# Reading an Antibody Interface on an Smr/MutS Family Protein, One Substitution at a Time

## The starting design and how it sits

The target is an Smr/MutS family protein from Beijerinckiaceae, possibly one domain of it. The binder is an antibody Fv, a heavy chain (H:) paired with a light chain (L:). All the structures and binding outcomes described here come from a model; none has been measured in the laboratory.

Target sequence: MIDLHGLRRQEAFIALRHFLSRAQRDGARLVLVVTGKGERGGAEDAESGVLRRNVPHWLRAAEYNAIVVGFEEATRSHGGAGALYVRLRRRDRAPRGMQSP

Starting design, VH and VL: VH: EVQLVESGGGLVQPGGSLRLSCAASGFSFGNDHMHWVRQAPGKGLEWVARIIPIGNIIRYADSVKGRFTISADTSKNTAYLQMNSLRAEDTAVYYCSRRLLTPSGYLFVWGQGTLVTVSS VL: DIQMTQSPSSLSASVGDRVTITCRASQDISSYLAWYQQKPGKAPKLLIYSASTLQSGVPSRFSGSRSGTDFTLTISSLQPEDFATYYCQQDYDSSLTFGQGTKVEIK

Binder residues are numbered sequentially along each chain, and residues without a prefix belong to the target.

The heavy chain covers most of the site. In CDR-H2, H:Ile54 rests against His18, Phe19 and Arg22, H:Ile57 against Glu11 and Ile14, and H:Ile52 against Leu7, while H:Arg50 forms a salt bridge with Glu11. In CDR-H1, the side chains of H:Asn31 and H:His33 hydrogen-bond to the backbone of Met1 and Asp3. CDR-H3 brings H:Arg99 to Asp3 and His5, with H:Leu101 against Met1 and Val34. The light chain sits over His5, Gly6, Lys37 and Ser48.

Each variant below is made from the parent, meaning the best design so far. Try to answer each question before reading on.

## Polar contacts and the CDR-H2 ridge

What happens with H:Arg59→Ile + H:Tyr106→Phe + L:Tyr92→Leu? In the parent, H:Arg59 lies near Arg8, a like charge. H:Tyr106 hydrogen-bonds to Asp3 and His5, and L:Tyr92 hydrogen-bonds to Ser48.

Prediction: the variant ranks far lower, and the parent stays. The model finds no reliable placement for it, so there are no new contacts to read. Phe and Leu both lack the tyrosine hydroxyl, so lost hydrogen bonding is a likely contributor, but the three substitutions cannot be separated.

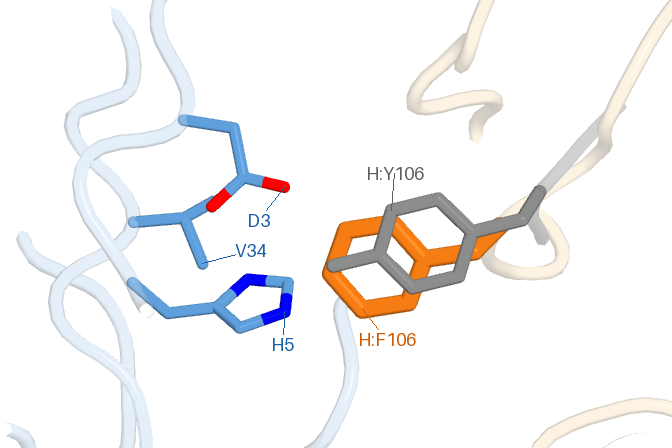
Close-up of H:Tyr106→Phe with target residues Asp3, His5 and Val34; the old side chain is gray, the new one orange and the target's residues blue. In every panel, a dashed line is a polar contact in that particular model; the text counts only contacts that most of the models share.

H:Ile52 sits against Leu7 in the middle of the interface. How does the larger, aromatic H:Ile52→Trp fare there?

Prediction: far lower than the parent, which is kept. Again the model settles on no dependable pose. This is a single substitution, so the drop belongs to it; the bulk of Trp is probably more than this spot can take.

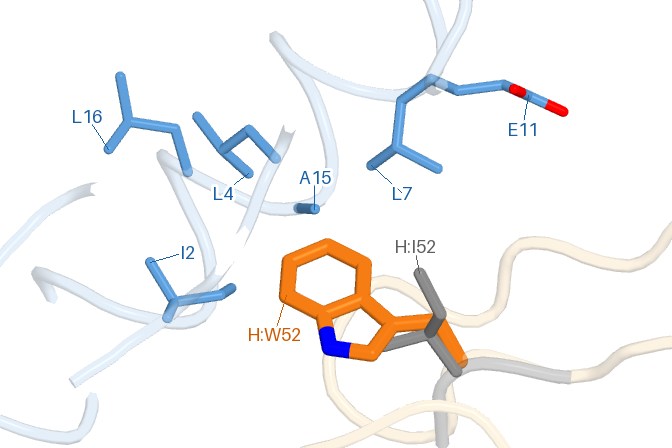
Close-up of H:Ile52→Trp laid onto the earlier design's pose, with target residues Ile2, Leu4, Leu7, Glu11, Ala15 and Leu16.

Next comes H:Asn31→Gly + H:His33→Asn + H:Ile54→Tyr. The first two residues hold the backbone of Met1 and Asp3, and H:Asn31 also lies against Phe19. H:Ile54 covers His18, Phe19 and Arg22. Is a tyrosine at 54 a fair exchange for the rest?

Prediction: the variant ranks lower, and the parent is unchanged. H:Tyr54 gains a hydrogen bond to Arg22 and stacks up against it, but its contacts with His18 and Phe19 are gone. H:Gly31 only grazes Ile2, H:Asn33 only grazes Leu7, and L:Ser94 loses Gly6. The new polar contact probably does not repay the contacts lost, though no single substitution can be blamed.

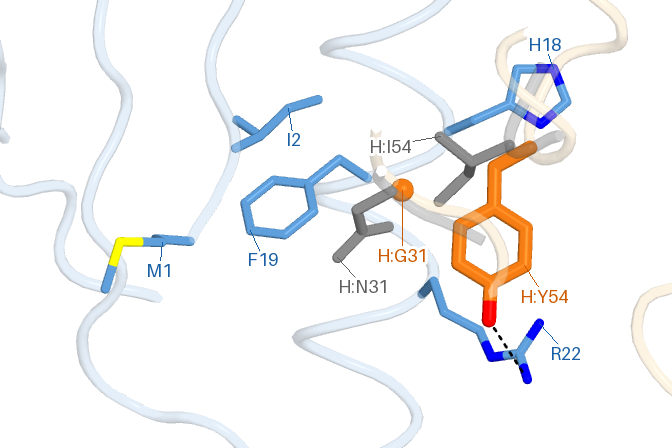
Close-up of H:Ile54→Tyr and H:Asn31→Gly with target residues Met1, Ile2, His18, Phe19 and Arg22.

H:Ile58 is a neighbor of the busy H:Ile57, yet it makes only slight contact with Glu11. Does H:Ile58→Thr, which trades a greasy side chain for a smaller polar one, matter?

Prediction: the variant ranks about level with the parent, which is retained. H:Thr58 brushes Glu11 just as lightly. A residue with so little contact probably has little to lose.

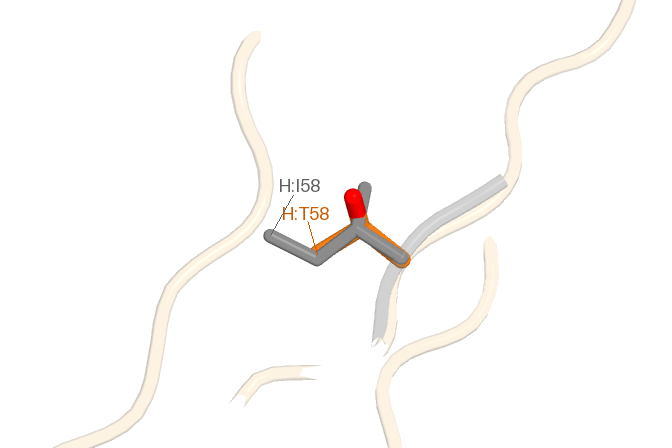
Close-up of H:Ile58→Thr, where no target residue is close enough to be drawn.

## The third loops of both chains

Consider H:Ile57→Val + H:Pro103→Arg + L:Asp91→Asn. H:Ile57 rests on Glu11 and Ile14, and H:Pro103 on Met1. L:Asp91 hydrogen-bonds to His5 through its own backbone. What does the trio do together?

Prediction: it ranks higher, and this variant becomes the parent. H:Val57 keeps Glu11 and Ile14 and adds Ala15. H:Arg103 forms a backbone-to-backbone hydrogen bond with Gly79, while L:Asn91 now only skims His5. Nearby, H:Arg99 gains a hydrogen bond to the backbone of His5, L:Ser94 pairs backbone to backbone with Gly6, and H:Leu101 exchanges Met1 for His78. The added contacts fit the gain, but how it divides among the three is unknown.

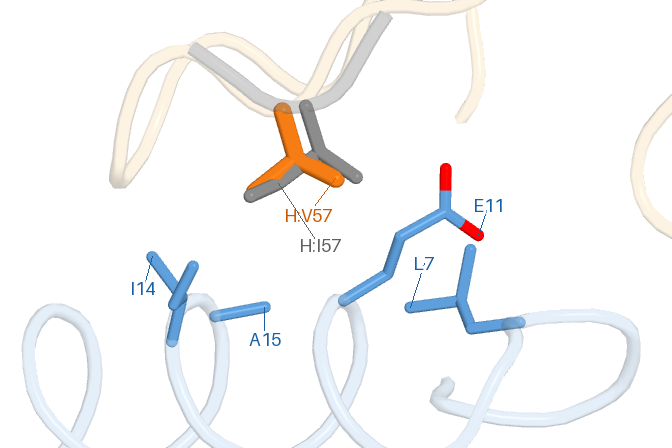
Close-up of H:Ile57→Val with target residues Leu7, Glu11, Ile14 and Ala15.

From this new parent, take H:Asn31→Asp + H:Leu101→Ser + H:Arg103→Pro. H:Asn31 holds the Met1 backbone and Phe19, H:Leu101 lies against Val34 and His78, and H:Arg103 has its backbone bond to Gly79. Could an acid near Arg22 and a hydroxyl near Asp3 help?

Prediction: the variant ranks far lower, and the parent stands. The new polar contacts do appear: H:Asp31 forms a salt bridge with Arg22 and keeps Phe19, and H:Ser101 hydrogen-bonds to Asp3 and touches Met1. L:Tyr92 also gains Ser48. H:Pro103, however, merely grazes Ser77 and Gly79. Losing the greasy leucine surface may outweigh those gains, but the substitutions are not isolated.

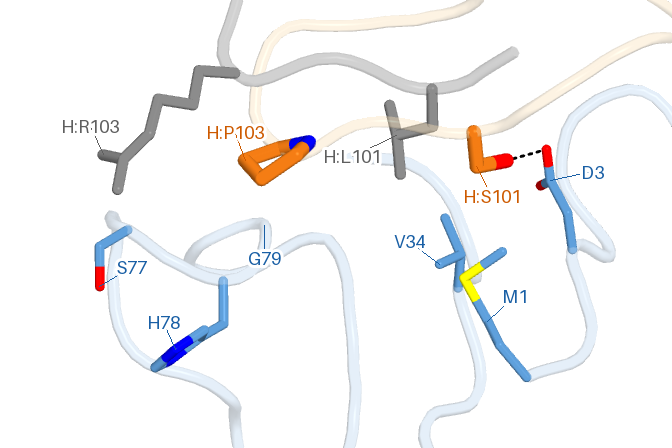
Close-up of H:Leu101→Ser and H:Arg103→Pro with target residues Met1, Asp3, Val34, Ser77, His78 and Gly79.

L:Ser95 lies in CDR-L3 but has no steady contact with the target. Can L:Ser95→Ala, the removal of one hydroxyl, change anything?

Prediction: this variant ranks higher and is the new parent. L:Ala95 has no steady target contact either, so the contacts do not explain the gain. The credit does belong to this substitution, since it is the only one made.

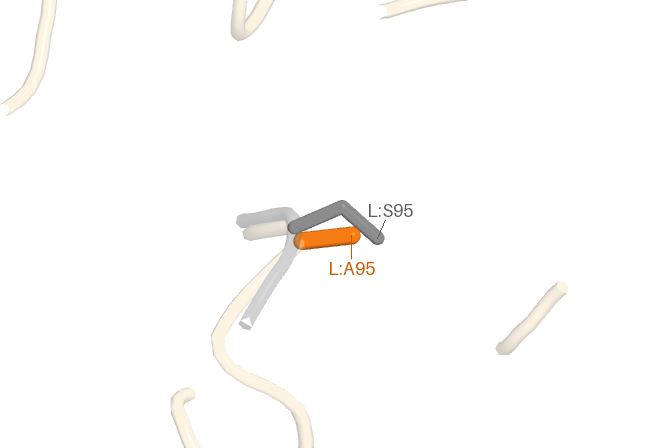
Close-up of L:Ser95→Ala, where no target residue is close enough to be drawn.

## CDR-H1 and the charged side of the helix

Three residues without steady target contacts change next: H:Gly30→Leu + H:Asp32→Ala + H:Leu107→Ile. Would a bigger side chain at 30 find something to hold?

Prediction: it does, yet the variant and the parent rank about the same, and the parent is carried forward. H:Leu30 reaches Arg22, while H:Ala32 and H:Ile107 still touch nothing steadily. A greasy side chain against a charged arginine may simply add little.

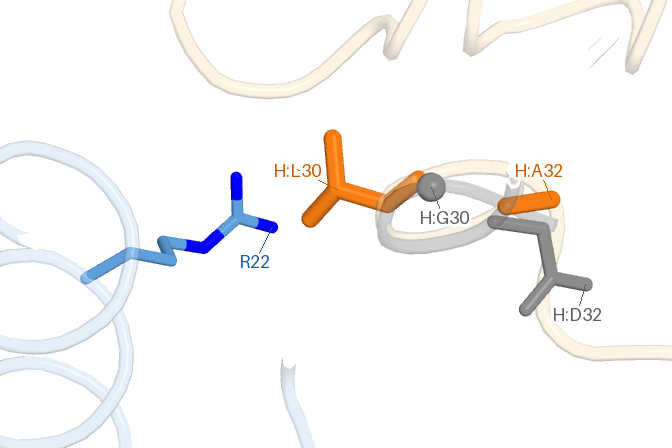
Close-up of H:Gly30→Leu and H:Asp32→Ala with target residue Arg22.

Now H:Asn31→Asp + H:Arg103→Pro + H:Gly105→Ser. H:Asn31 still holds Met1 and Phe19. H:Arg103 now only skims Ser77, Gly79 and Gly80, and H:Gly105 skims Gly79. What becomes of the acid at 31 when H:Leu101 is left in place?

Prediction: far lower again, with no change of parent. H:Asp31 repeats its salt bridge with Arg22 and its contact with Phe19, H:Pro103 rests on His78, and H:Ser105 has no steady contact. H:Leu101 gains Asp3, but H:Tyr106 loses both its hydrogen bond to Asp3 and its packing there. That loss is a likely part of the cost. The Arg22 salt bridge has now appeared twice without rescuing a variant, each time alongside H:Arg103→Pro.

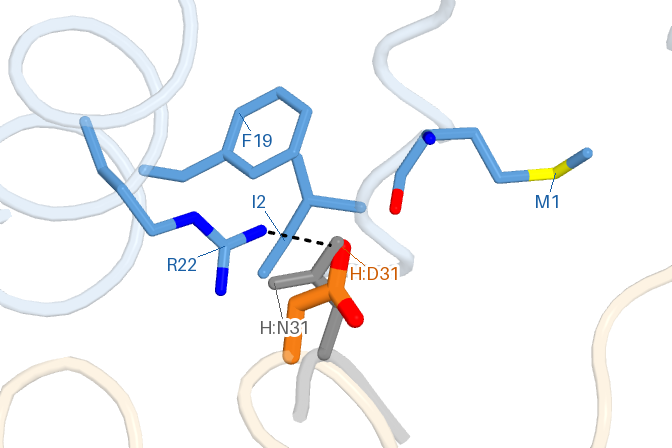
Close-up of H:Asn31→Asp with target residues Met1, Ile2, Phe19 and Arg22.

H:Arg50 has a salt bridge with Glu11, H:Ile58 grazes the same residue, and the backbone of L:Asn91 hydrogen-bonds to His5. How does H:Arg50→Gln + H:Ile58→Val + L:Asn91→Arg compare?

Prediction: the variant falls far below the parent, which remains. No trustworthy pose emerges. Gln carries no charge and cannot replace the salt bridge with Glu11, which is a plausible cause, though the arginine at L:91 may share the blame.

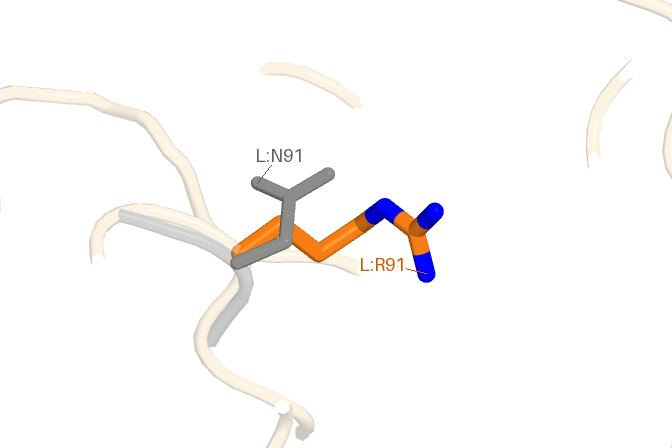
Close-up of L:Asn91→Arg laid onto the earlier design's pose, where no target residue is close enough to be drawn.

## Light-chain aromatics and the center of CDR-H2

The light chain offers two tyrosines. L:Tyr32 lies against His5, and L:Tyr92 lightly touches His5, Gly6, Ala46, Glu47 and Ser48. H:Gly105 grazes Gly79. What follows from H:Gly105→Ser + L:Tyr32→Ile + L:Tyr92→Phe?

Prediction: it ranks far lower, so the parent holds its place. The model offers no dependable arrangement. Ile has no aromatic ring to set against His5, which may matter, but the three changes arrive together.

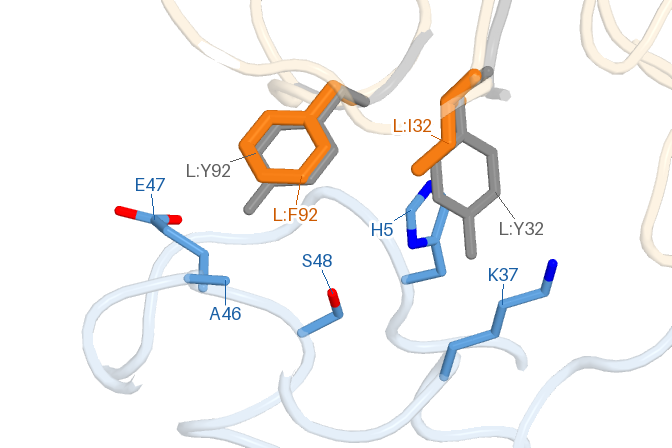
Close-up of L:Tyr92→Phe and L:Tyr32→Ile laid onto the earlier design's pose, with target residues His5, Lys37, Ala46, Glu47 and Ser48.

Return to H:Ile52, still against Leu7. H:Ile52→Leu keeps the same atoms in a different branching pattern. Is that close enough?

Prediction: no; the variant ranks far lower, and the parent is kept. The whole pose shifts. H:Leu52 sits against Glu11, H:Asn31 leaves Met1 and Phe19 for Ala15, and H:His33 gives up the Asp3 backbone for a hydrogen bond to Glu11. Since Leu and Ile are equally greasy, side-chain shape is the likelier issue, and the oversized Trp fits that reading.

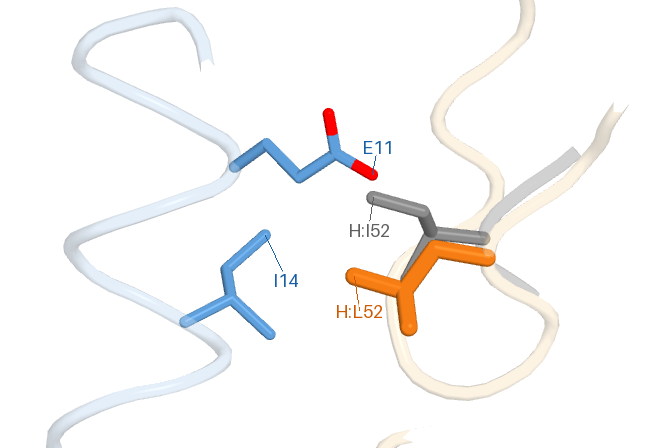
Close-up of H:Ile52→Leu, with the old binder laid onto the new pose and target residues Glu11 and Ile14.

What about H:Asn31→Trp + H:Arg50→Tyr + H:Arg103→Asn? The parent residues supply the Met1 and Phe19 contacts, the Glu11 salt bridge, and a light touch on Ser77, Gly79 and Gly80.

Prediction: far lower, and the parent does not change. No reliable pose is found. Tyr, like Gln before it, cannot provide the positive charge that faces Glu11; that is a reasonable suspect, not an isolated cause.

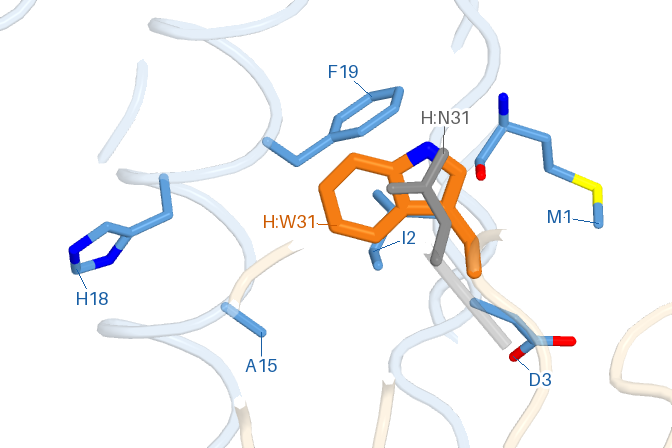
Close-up of H:Asn31→Trp laid onto the earlier design's pose, with target residues Met1, Ile2, Asp3, Ala15, His18 and Phe19.

H:Gly55 skims Ile14 and His18, H:Val57 rests on Glu11, Ile14 and Ala15, and L:Asp28 has no steady contact. Can H:Gly55→Lys + H:Val57→Gln + L:Asp28→Glu work on this surface?

Prediction: the variant ranks far lower than the parent, which stays. Once more the model cannot place it with confidence. Charged Lys and polar Gln are probably poor company for Ile14 and Ala15, though their shares are not known.

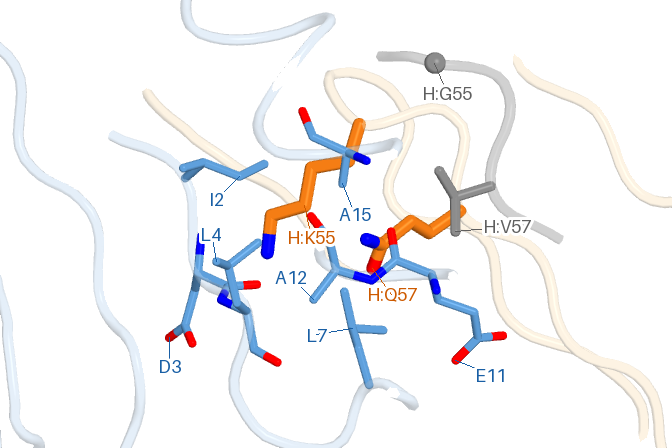
Close-up of H:Gly55→Lys and H:Val57→Gln laid onto the earlier design's pose, with target residues Ile2, Asp3, Leu4, Leu7, Glu11, Ala12 and Ala15.

## The tip of CDR-H3 and the light-chain tyrosine

H:Arg103→Lys + H:Gly105→Gln + L:Tyr32→Leu keeps a positive charge at 103 and a greasy side chain at L:32. The parent residues graze Ser77, Gly79 and Gly80, graze Gly79, and lie against His5, in that order. Is the likeness sufficient?

Prediction: the variant ranks lower, and the parent remains. H:Lys103 just brushes His78, H:Gln105 has no steady contact, and L:Leu32 still rests on His5. Leucine's lack of an aromatic ring may contribute, but so may either change in CDR-H3.

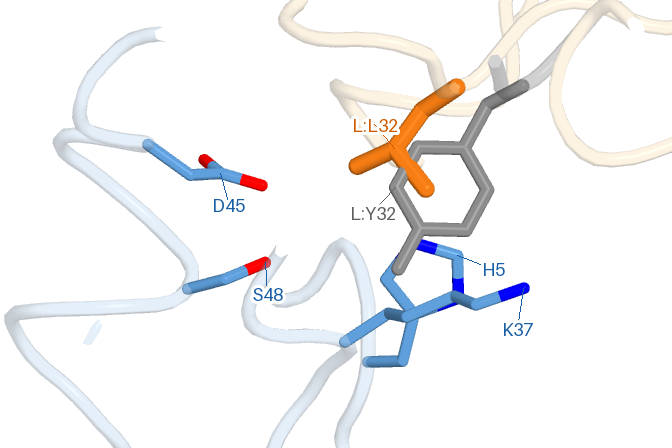
Close-up of L:Tyr32→Leu with target residues His5, Lys37, Asp45 and Ser48.

In the parent, H:Arg59 rests against Arg8 despite the like charge, H:Leu101 against Val34 and His78, and H:Tyr106 against Asp3 and His5, with a hydrogen bond to Asp3. What does H:Arg59→Ile + H:Leu101→Glu + H:Tyr106→Glu do?

Prediction: it ranks far lower, and the parent is retained. No clear pose results. A glutamate at 106 would put negative charge near Asp3, so repulsion is a likely factor, though not a proven sole cause.

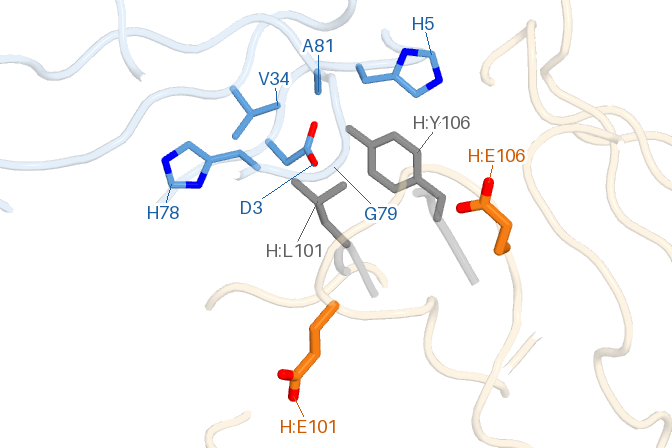
Close-up of H:Leu101→Glu and H:Tyr106→Glu laid onto the earlier design's pose, with target residues Asp3, His5, Val34, His78, Gly79 and Ala81.

H:Thr102 grazes His78 and Gly79. Does H:Thr102→Ile, a greasier choice, gain anything?

Prediction: it ranks about equal to the parent, which is carried forward. H:Ile102 grazes the same two residues, so the unchanged rank matches the unchanged contacts.

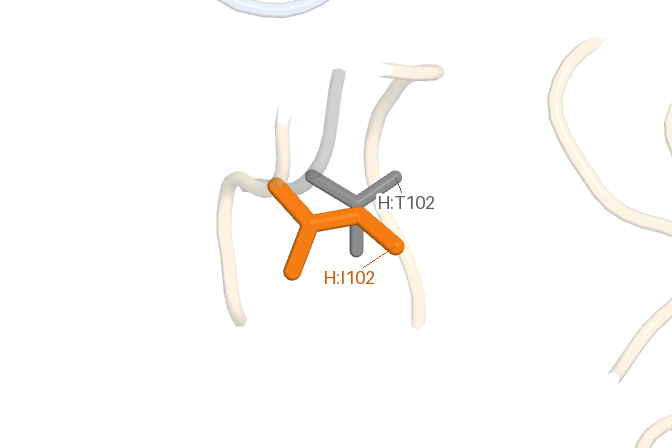
Close-up of H:Thr102→Ile, where no target residue is close enough to be drawn.

Finally, L:Tyr32 changes alone. It rests on His5; what does the small, polar L:Tyr32→Ser leave behind?

Prediction: the variant ranks far lower, and the parent stays. L:Ser32 barely reaches His5. With nothing else altered, the drop belongs to this position, and the lost size and aromatic ring are the probable reason.

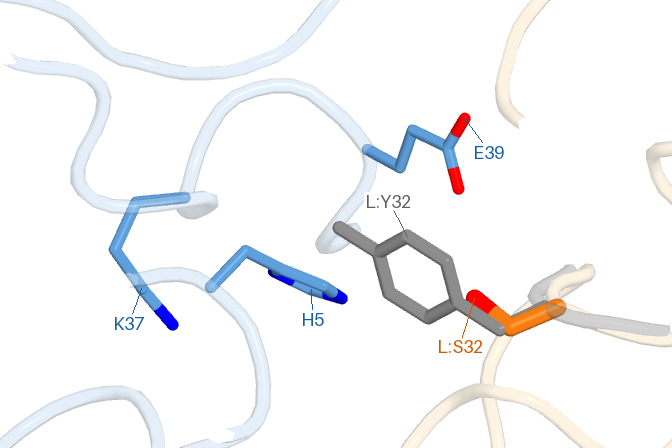
Close-up of L:Tyr32→Ser with target residues His5, Lys37 and Glu39.

The overall best is therefore the parent that carries H:Ile57→Val, H:Pro103→Arg, L:Asp91→Asn and L:Ser95→Ala. It is predicted to rank far higher than the starting design.

Final design, VH and VL: VH: EVQLVESGGGLVQPGGSLRLSCAASGFSFGNDHMHWVRQAPGKGLEWVARIIPIGNVIRYADSVKGRFTISADTSKNTAYLQMNSLRAEDTAVYYCSRRLLTRSGYLFVWGQGTLVTVSS VL: DIQMTQSPSSLSASVGDRVTITCRASQDISSYLAWYQQKPGKAPKLLIYSASTLQSGVPSRFSGSRSGTDFTLTISSLQPEDFATYYCQQNYDSALTFGQGTKVEIK

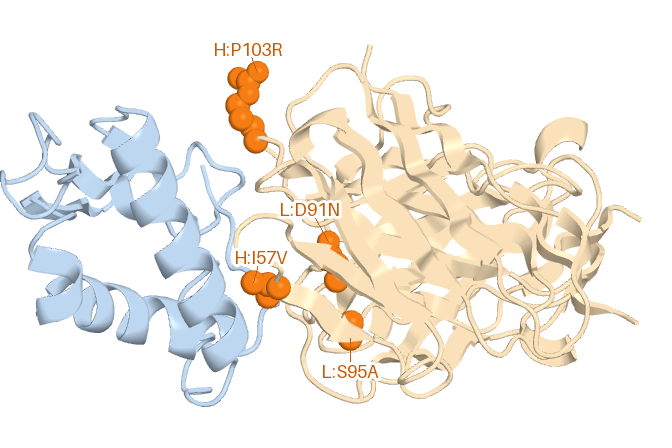
The whole final complex, with the target pale blue, the binder pale orange and the side chains that differ from the start shown as orange spheres.

## What this target wants from a binder

The predictions favor a compact, greasy CDR-H2 against the target's first helix and the loop before it. Position H:52 gives the clearest lesson: isoleucine is favored, and both Trp and Leu cost heavily when tried alone. Val at H:57 belongs to a winning trio, while Gln there belongs to a losing one. Ile at H:54 covers His18, Phe19 and Arg22, and its one replacement, Tyr, ranks lower in company.

Charge should match its partner. A positive side chain at H:50 suits Glu11, and both neutral replacements sit in variants that fall far. At H:106, tyrosine suits Asp3 and His5; Phe and Glu both appear in failing groups. At H:101, greasy Leu looks safer than Ser or Glu, again from combined changes. Asn at H:31 is favored over Gly, Asp and Trp, none of them tested alone.

On the light chain, L:32 calls for a large aromatic residue against His5. Ser fails there by itself, and Ile and Leu appear in variants that rank lower. Ala at L:95 helps for reasons the contacts do not show.

Positions that only graze the target, such as H:58 and H:102, tolerate the single changes tried. What the predictions advise against is bulk or a new shape at H:52, lost charge at H:50, added acid near Asp3, and trading broad greasy contact for one new polar bond.